A nanobody against a Coriobacteriales toxin

The surface this nanobody covers on its target, a toxin from Coriobacteriales, combines hydrophobic side chains, mostly on strands, with acidic and polar residues on strands and loops. All structures and effects on binding described here are computed, and none has been tested by experiment.

Target sequence: MVKVHDRVTKRHPELSVAGIRRAWDNRVAMALRETSEQDFYIAIGFDDRGRELEMVSVVEDDGTILIFHAMTPPSKKTLFELGIRGGSR

Starting binder sequence: QVQLVESGGGLVQPGGSLRLSCVASGFTSNTYKTNWFRQAPGKEREFVAGVSSQTGKIYYADSVKGRFTVSRDDAKNTVYLQMNSLKPEDTGVYYCKRLDILRPFLLWGQGTQVTVSS

The predicted pose of the binder on its target:
Amino acid sequence: MVKVHDRVTKRHPELSVAGIRRAWDNRVAMALRETSEQDFYIAIGFDDRGRELEMVSVVEDDGTILIFHAMTPPSKKTLFELGIRGGSR
Amino acid sequence: QVQLVESGGGLVQPGGSLRLSCVASGFTSNTYKTNWFRQAPGKEREFVAGVSSQTGKIYYADSVKGRFTVSRDDAKNTVYLQMNSLKPEDTGVYYCKRLDILRPFLLWGQGTQVTVSS
């Protein structure tokens, strides 16, 4: 199951839960950001309006995927982490 | 199906040693991060140690550093936790958790009991 944390749409009211879920389900790039205690998935996808989203999620113990960060456009840091350049050339 | 099975737990005196195994079956990918956690009764689960198959990086909690060693045998799909100089504070159920690096998938083992007691 994929959930979007309430803070995401409160912080980014231009984004919708449905659009974020669509971007996640149709991810075009993803990587694991490793730490000692908590690992996060970072991903890029496109929402229902064609906007490029960056997303960060965690997998909960029951297998639920919780997206706790989403924004548009993706940050340069995220594009670099995923090996993508956001069309600057 | 996919499974993780821990083994090697038991009762041991302080200062003793145990080696835990986490055997993975049914997985077709070798891109994973395997972490060991432990939980004492009435306490929250805490991180112990981990290893990334992609980077080779090994992680330890401060409380076990220098006493515990993680290793892996990819031919057997097994990750080991060597626990030396065991203390009563190390008592608990030890779980392995495997996280797929290339897709959002997580699996826990059933746990193995470690008891350090005189």
């Amino acid at each position: 199951m994929v959930k979007v944390h309430d803070r995401v749409t409160k912080r980014h009211p231009e984004l919708s839960v449905a659009g974020i879920r669509r971007a996640w389900d149709n991810r075009v790039a993803m990587a694991l950001r490793e730490t000692s205690e908590q690992d996060f998935y970072i991903a890029i996808g496109f929402d229902d309006r064609g906007r490029e989203l960056e997303m960060v999620s965690v997998v909960e113990d029951d297998g639920t995927i919780l997206i706790f960060h989403a924004m548009t456009p993706p940050s340069k840091k995220t594009l670099f982490e995923l090996g993508i350049r956001g069309g600057s050339r | 199906q996919v499974q993780l099975v821990e083994s090697g737990g038991g009762l041991v005196q302080p200062g003793g040693s145990l080696r835990l195994s986490c055997v993975a079956s049914g997985f077709t990918s070798n891109t994973y991060k395997t972490n060991w956690f432990r939980q004492a009764p009435g306490k929250e689960r805490e991180f112990v140690a981990g290893v990334s198959s992609q980077t080779g990086k090994i992680y330890y909690a401060d409380s076990v550093k220098g006493r515990f060693t993680v290793s892996r045998d990819d031919a057997k799909n097994t990750v080991y936790l060597q626990m030396n100089s065991l203390k009563p504070e190390d008592t608990g159920v030890y779980y392995c958790k495997r996280l797929d690096i290339l897709r959002p998938f997580l699996l826990w083992g059933q746990g193995t009991q470690v008891t350090v007691s005189s």

Numbering is sequential along each chain rather than by an antibody scheme. Each variant makes replacements in the working design, the best binder so far.

Does T55D/L99F bring stronger predicted binding than the starting design? Binder Thr55, in CDR2, grazes target Glu34, while binder Leu99, in CDR3, rests against target Leu32, Asp39 and Tyr41.

Prediction: No, modelled binding weakens greatly, and the starting design stays. No reliable pose emerges. Aspartate may repel target Glu34, or phenylalanine may be too bulky for the leucine's space.

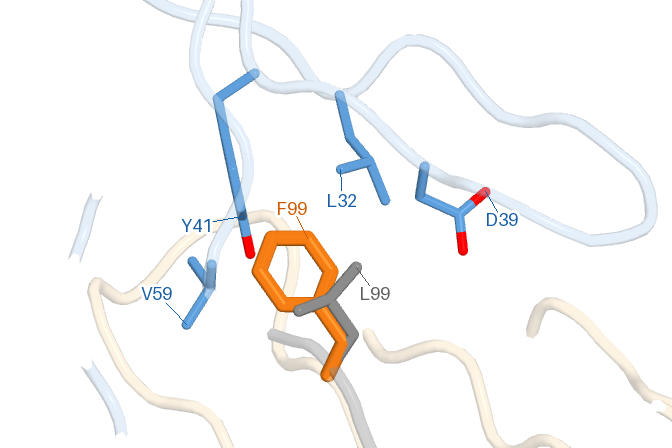
L99F laid onto the earlier pose, with the old side chain gray, the new one orange, and target Leu32, Asp39, Tyr41 and Val59 blue. These views use one predicted model apiece and draw its polar contacts as dashes; the text counts only contacts that most of the models share.

Before S52N/P104M goes on the order sheet, is it predicted to hurt binding? Binder Ser52, in CDR2, hydrogen-bonds to target Glu34, and binder Pro104, in CDR3, sits against target Trp24, Met30, Tyr41 and Ile65.

Prediction: No, it is expected to help, and this becomes the working design. Binder Asn52 keeps the bond and adds packing against target Glu34, which also gains a salt bridge from binder Lys33. The backbone bond to target Tyr41 passes from binder Asp100 to Ile101. Methionine meets the same hydrophobic patch as proline and may fill it better, though either replacement could be responsible.

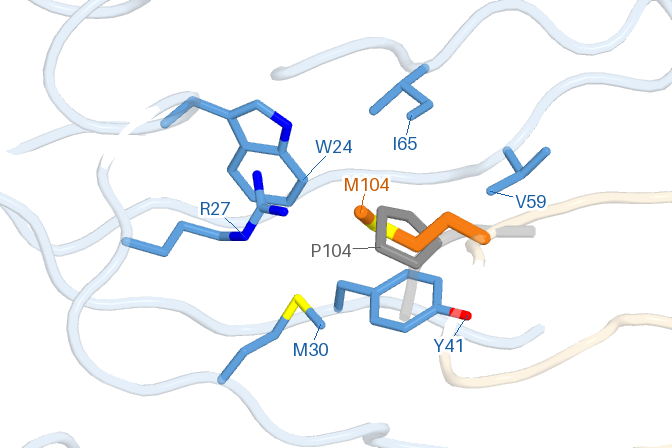
P104M among target Trp24, Met30, Tyr41 and Ile65.

Is the nanobody expected to bind better with N52Q/L99K? Binder Asn52 bonds to and leans on target Glu34, and binder Leu99 now covers target Leu32 and Tyr41.

Prediction: No, computed binding is far worse, and the binder cannot be placed with confidence. Lysine probably pays a price for burying its charge against hydrophobic side chains, and the longer glutamine may overshoot its partner.

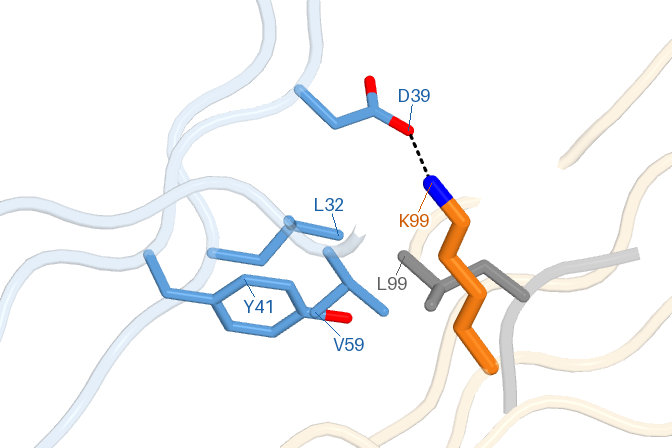
L99K beside target Leu32, Asp39 and Tyr41.

What does N52S/K57N do to the interaction? Both CDR2 positions lie by target Glu34: binder Asn52 bonds to it, while binder Lys57 only brushes it.

Prediction: It tightens the modelled interaction, so the working design now carries K57N/P104M, with the original serine restored. Binder Ser52 keeps the hydrogen bond to target Glu34, and binder Thr55 now bonds and packs there too, although the salt bridge from binder Lys33 to that glutamate goes. Binder Asn35 gains a bond to the backbone of target Glu37. Smaller side chains may let CDR2 settle closer, but the two effects cannot be separated.

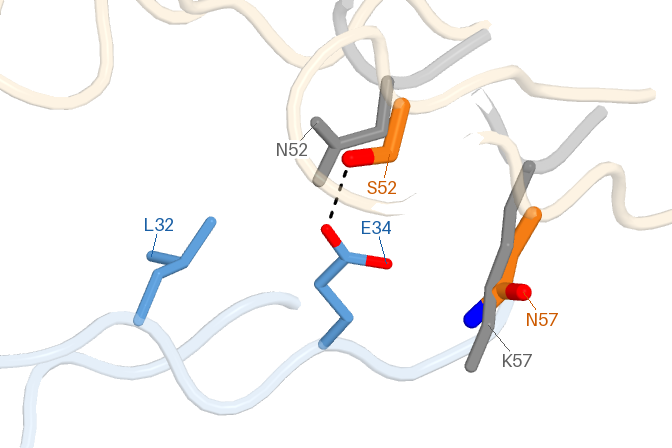
N52S/K57N near target Leu32 and Glu34.

Is T31S/K33R expected to improve, impair or maintain binding? In CDR1, binder Thr31 has no lasting target contact, while binder Lys33 forms a salt bridge with target Asp39 and bonds to the backbone of target Thr35.

Prediction: It likely maintains binding, and the working design is unchanged. Arginine preserves both interactions and also reaches the backbone of target Ser36. Target Asp61 gains a salt bridge from binder Lys97 but loses its hydrogen bond with binder Trp108, and some packing against target Leu32 and Glu37 disappears. Gains and losses plausibly cancel.

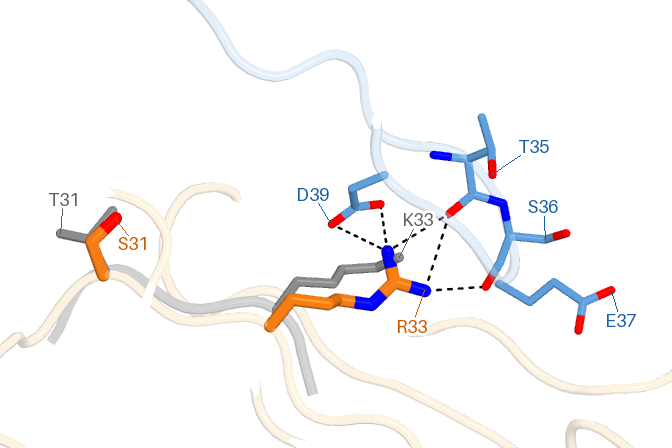
T31S/K33R with target Thr35, Ser36, Glu37 and Asp39.

Does K33R/T34I give stronger computed binding than the working design? Binder Lys33 holds target Thr35 and Asp39, while its CDR1 neighbor Thr34 makes no consistent contact.

Prediction: No, predicted binding weakens sharply, with no dependable pose. Since arginine is tolerated in the previous variant, suspicion falls on isoleucine or the combination, perhaps through a change in the shape of CDR1.

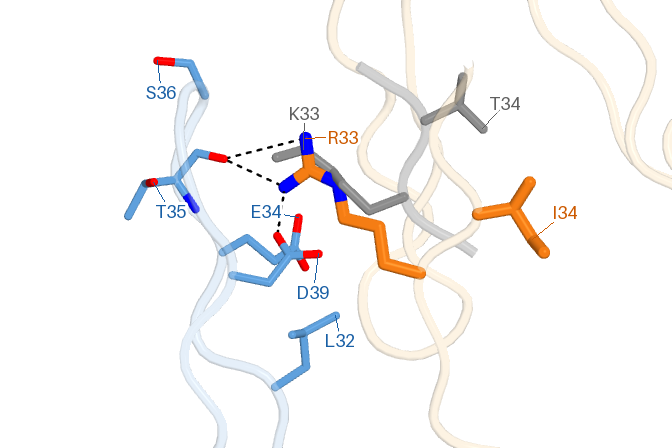
K33R/T34I with target Glu34, Thr35, Ser36 and Asp39.

Before T34I/S52N is ordered, is it predicted to harm binding? Binder Thr34 has no regular partner on the target, and binder Ser52 hydrogen-bonds to target Glu34.

Prediction: Yes, binding is expected to suffer. Asparagine keeps the bond, and binder Tyr59 and Leu99 gain some packing, but target Glu37 loses both its backbone bond from binder Asn35 and its contact with binder Phe37. Either replacement might shift the binder away from that loop.

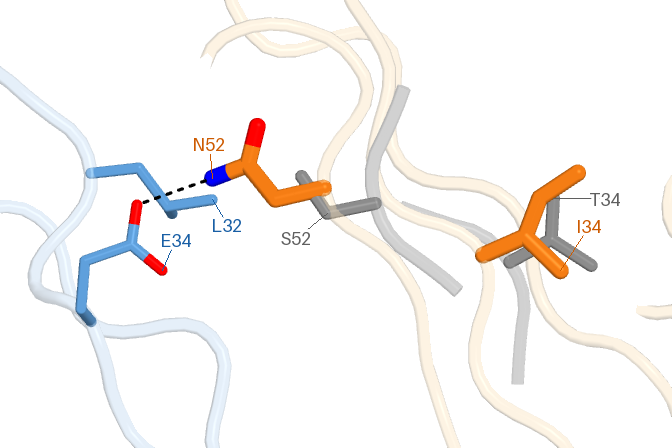
T34I/S52N shown with target Leu32 and Glu34.

Is the target predicted to be bound better with K33R/I58K? Binder Lys33 pairs with target Asp39 and the backbone of target Thr35, whereas binder Ile58, in CDR2, has no stable contact.

Prediction: No, much worse in the model, which finds no convincing arrangement. The isoleucine may support CDR2 from within the nanobody, a job poorly suited to charged lysine, though arginine could contribute to the loss.

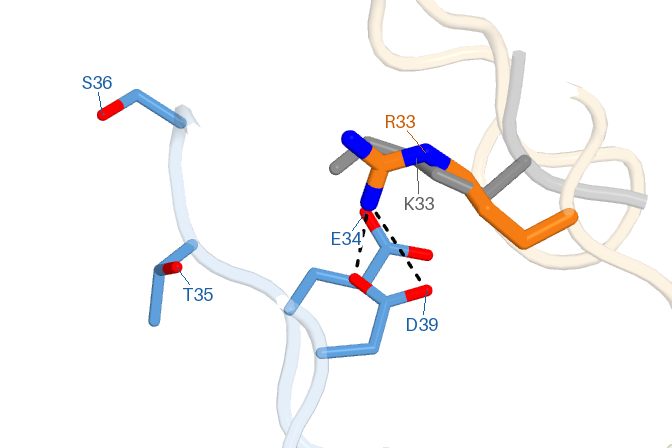
K33R near target Glu34, Thr35, Ser36 and Asp39.

How does I101L/L106V affect the interaction? In CDR3, binder Ile101 lies against target Leu32 and bonds through its backbone to target Tyr41, and binder Leu106 rests on target Val59.

Prediction: It loosens the computed interaction considerably. Both new residues keep those contacts, but binder Leu99 slips off target Leu32. That hardly explains so large a drop; the loop's fit may depend on the exact length and branching of its side chains.

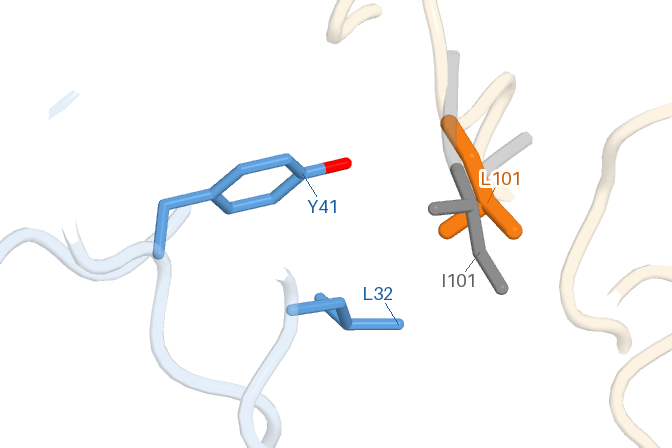
I101L beside target Leu32 and Tyr41.

Would S52N/I58K improve, impair or maintain modelled binding? Binder Ser52 bonds to target Glu34, and binder Ile58 has no lasting contact.

Prediction: It likely impairs binding severely, leaving no trustworthy pose. K33R/I58K behaves the same way, which fits a structural role for the isoleucine without proving it.

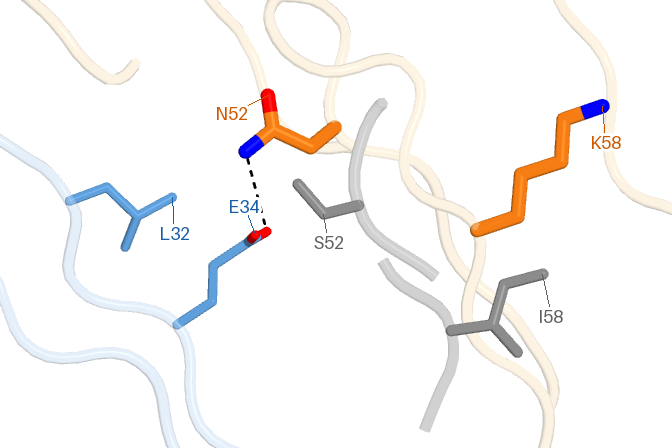
S52N/I58K shown with target Leu32 and Glu34.

Does S52N/L102I strengthen predicted binding over the working design? Binder Ser52 offers its hydroxyl to target Glu34, and binder Leu102, in CDR3, has no persistent contact.

Prediction: No, modelled binding weakens. Isoleucine just reaches target Tyr41. Asparagine bonds to and presses on target Glu34, where binder Tyr59 gains packing and binder Thr55 loses it. Binder Asn35 again loses its bond to target Glu37. That loss, shared with T34I/S52N, suggests serine suits this working design better.

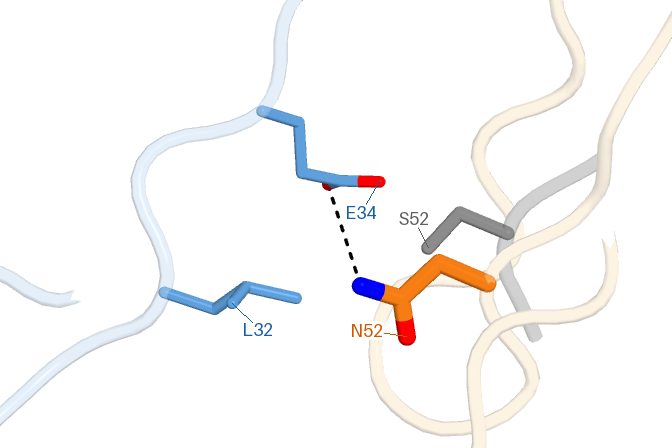
S52N beside target Leu32 and Glu34.

Before M104P/L106R joins the order sheet, does it hurt computed binding? Binder Met104 covers target Trp24, Met30, Tyr41 and Ile65, and binder Leu106 touches target Val59.

Prediction: Yes, expected binding suffers badly, and the pose is uncertain. Proline is accommodated in the starting design, so arginine is the likelier cause. Despite nearby acidic residues, its charge may sit poorly against target Val59.

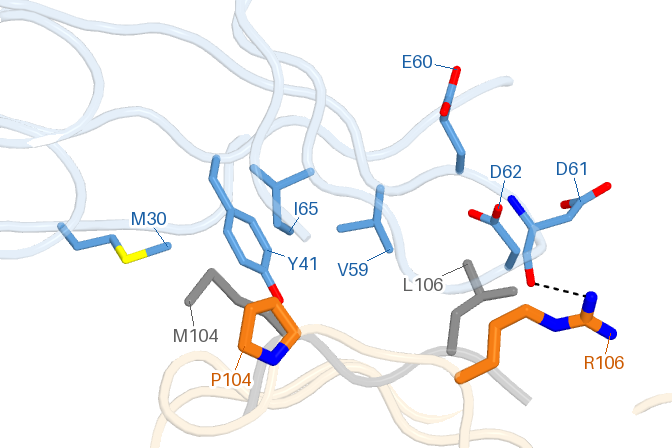
M104P/L106R with target Met30, Tyr41, Val59, Asp61 and Ile65.

Is the nanobody expected to bind better with T55Y/L106Y? Binder Thr55 bonds to and nestles against target Glu34, while binder Leu106 meets target Val59.

Prediction: No, predicted binding is far worse, without a credible pose. A tyrosine ring may be too large at either site.

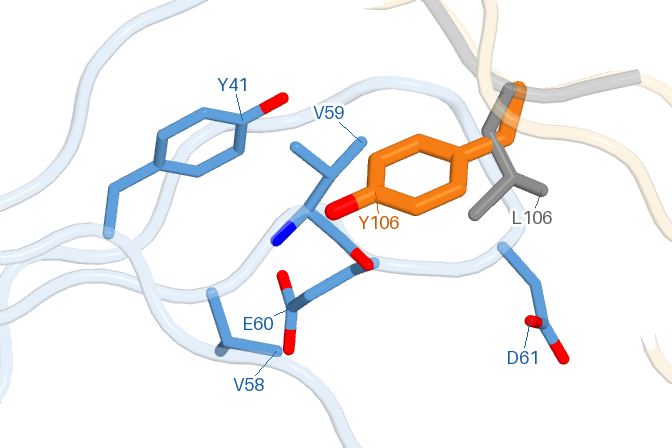
L106Y laid onto the earlier pose, near target Tyr41, Val59 and Asp61.

What happens to the interaction with N35I/L106I? Binder Asn35, in CDR1, bonds to the backbone of target Glu37, and binder Leu106 leans on target Val59.

Prediction: It loosens greatly in the model. Binder Ile106 still meets target Val59, but binder Ile35 only skims target Ser36 and Glu37, and its side chain cannot hydrogen-bond. Binder Phe37 leaves target Glu37, and binder Leu99 leaves target Tyr41. The missing polar anchor is a plausible cause, as is altered branching in CDR3.

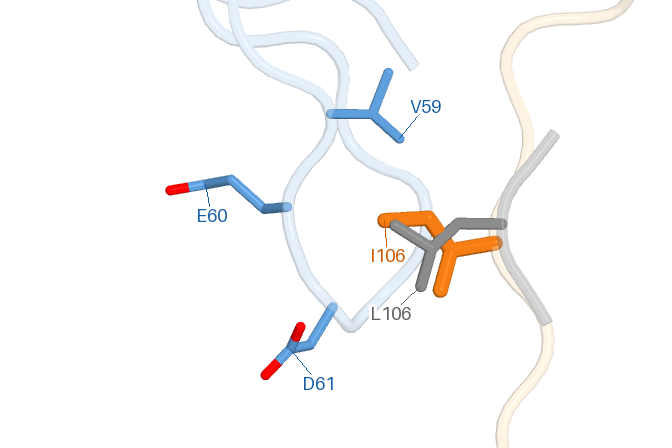
L106I beside target Val59, Glu60 and Asp61.

Is N35D/K97S expected to improve, impair or maintain binding? Binder Asn35 bonds to the backbone of target Glu37, a residue that binder Lys97, in CDR3, touches lightly.

Prediction: It likely impairs binding heavily, and no clear pose results. Adding a negative charge and removing a positive one probably works against this acidic stretch of the target.

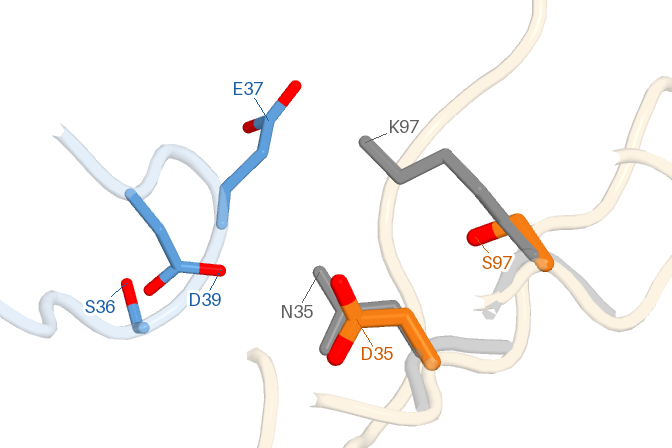
N35D/K97S laid onto the earlier pose, with target Ser36, Glu37 and Asp39.

Does Y59G/L99I produce stronger predicted binding than the working design? Binder Tyr59, in CDR2, bonds to target Glu34 and lies across target Thr35 and Ser36. Binder Leu99 covers target Leu32 and Tyr41.

Prediction: No, computed binding is much weaker. Glycine holds no contact, and isoleucine meets target Tyr41 and Val59, leaving target Leu32. Binder Lys33 and Asn35 lose their bonds to the target backbone, and binder Phe37 parts from target Glu37. Removing the ring may release that whole loop, though the CDR3 shift could matter too.

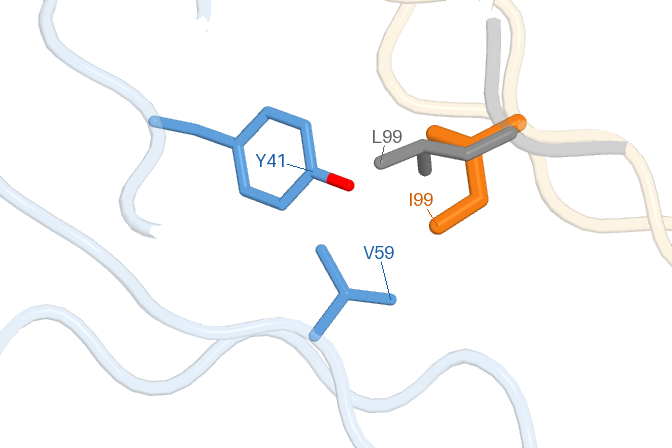
L99I with target Tyr41 and Val59, the old binder laid onto the new pose.

The best design overall carries K57N/P104M. It is predicted to bind far better than the start, with moderate confidence in its interface.

Final binder sequence: QVQLVESGGGLVQPGGSLRLSCVASGFTSNTYKTNWFRQAPGKEREFVAGVSSQTGNIYYADSVKGRFTVSRDDAKNTVYLQMNSLKPEDTGVYYCKRLDILRMFLLWGQGTQVTVSS

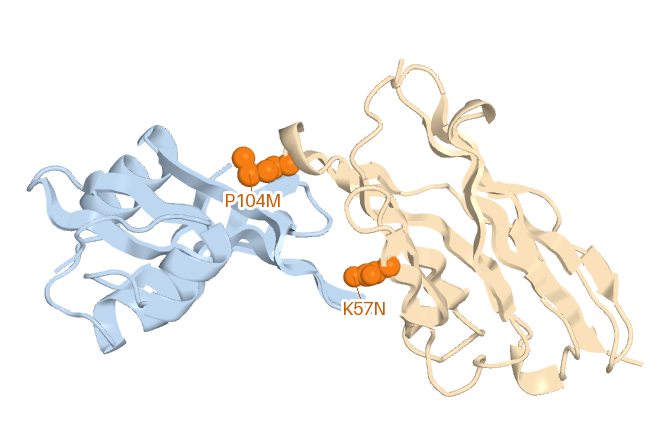
The final complex, with the target pale blue, the binder pale orange and the K57N/P104M side chains as orange spheres.

What does this target want from a binder? The predictions favor a closely fitted, hydrophobic CDR3: binder Leu99 and Ile101 at target Leu32 and Tyr41, binder Met104 over target Trp24, Met30, Tyr41 and Ile65, and binder Leu106 on target Val59.

The acidic surface appears to prefer hydrogen-bond donors and well-placed positive charges. The hydroxyls of binder Ser52, Thr55 and Tyr59 surround target Glu34, with binder Asn57 nearby. Binder Lys33 pairs with target Asp39 and, with binder Asn35, holds the backbone of the adjoining target loop. From the binder's framework, Phe37 and Phe47 support that loop, while Arg45 and Trp108 engage target Asp61.

Because replacements come in pairs, single-position lessons remain inferences. With that caution, the predictions argue against charge, aromatic bulk or altered branching at binder positions 99 and 106, new acids facing target Glu34 or Glu37, and removal of binder Tyr59 or Asn35. They also favor keeping binder Thr34 and Ile58, which may shape the interface without steadily touching the target.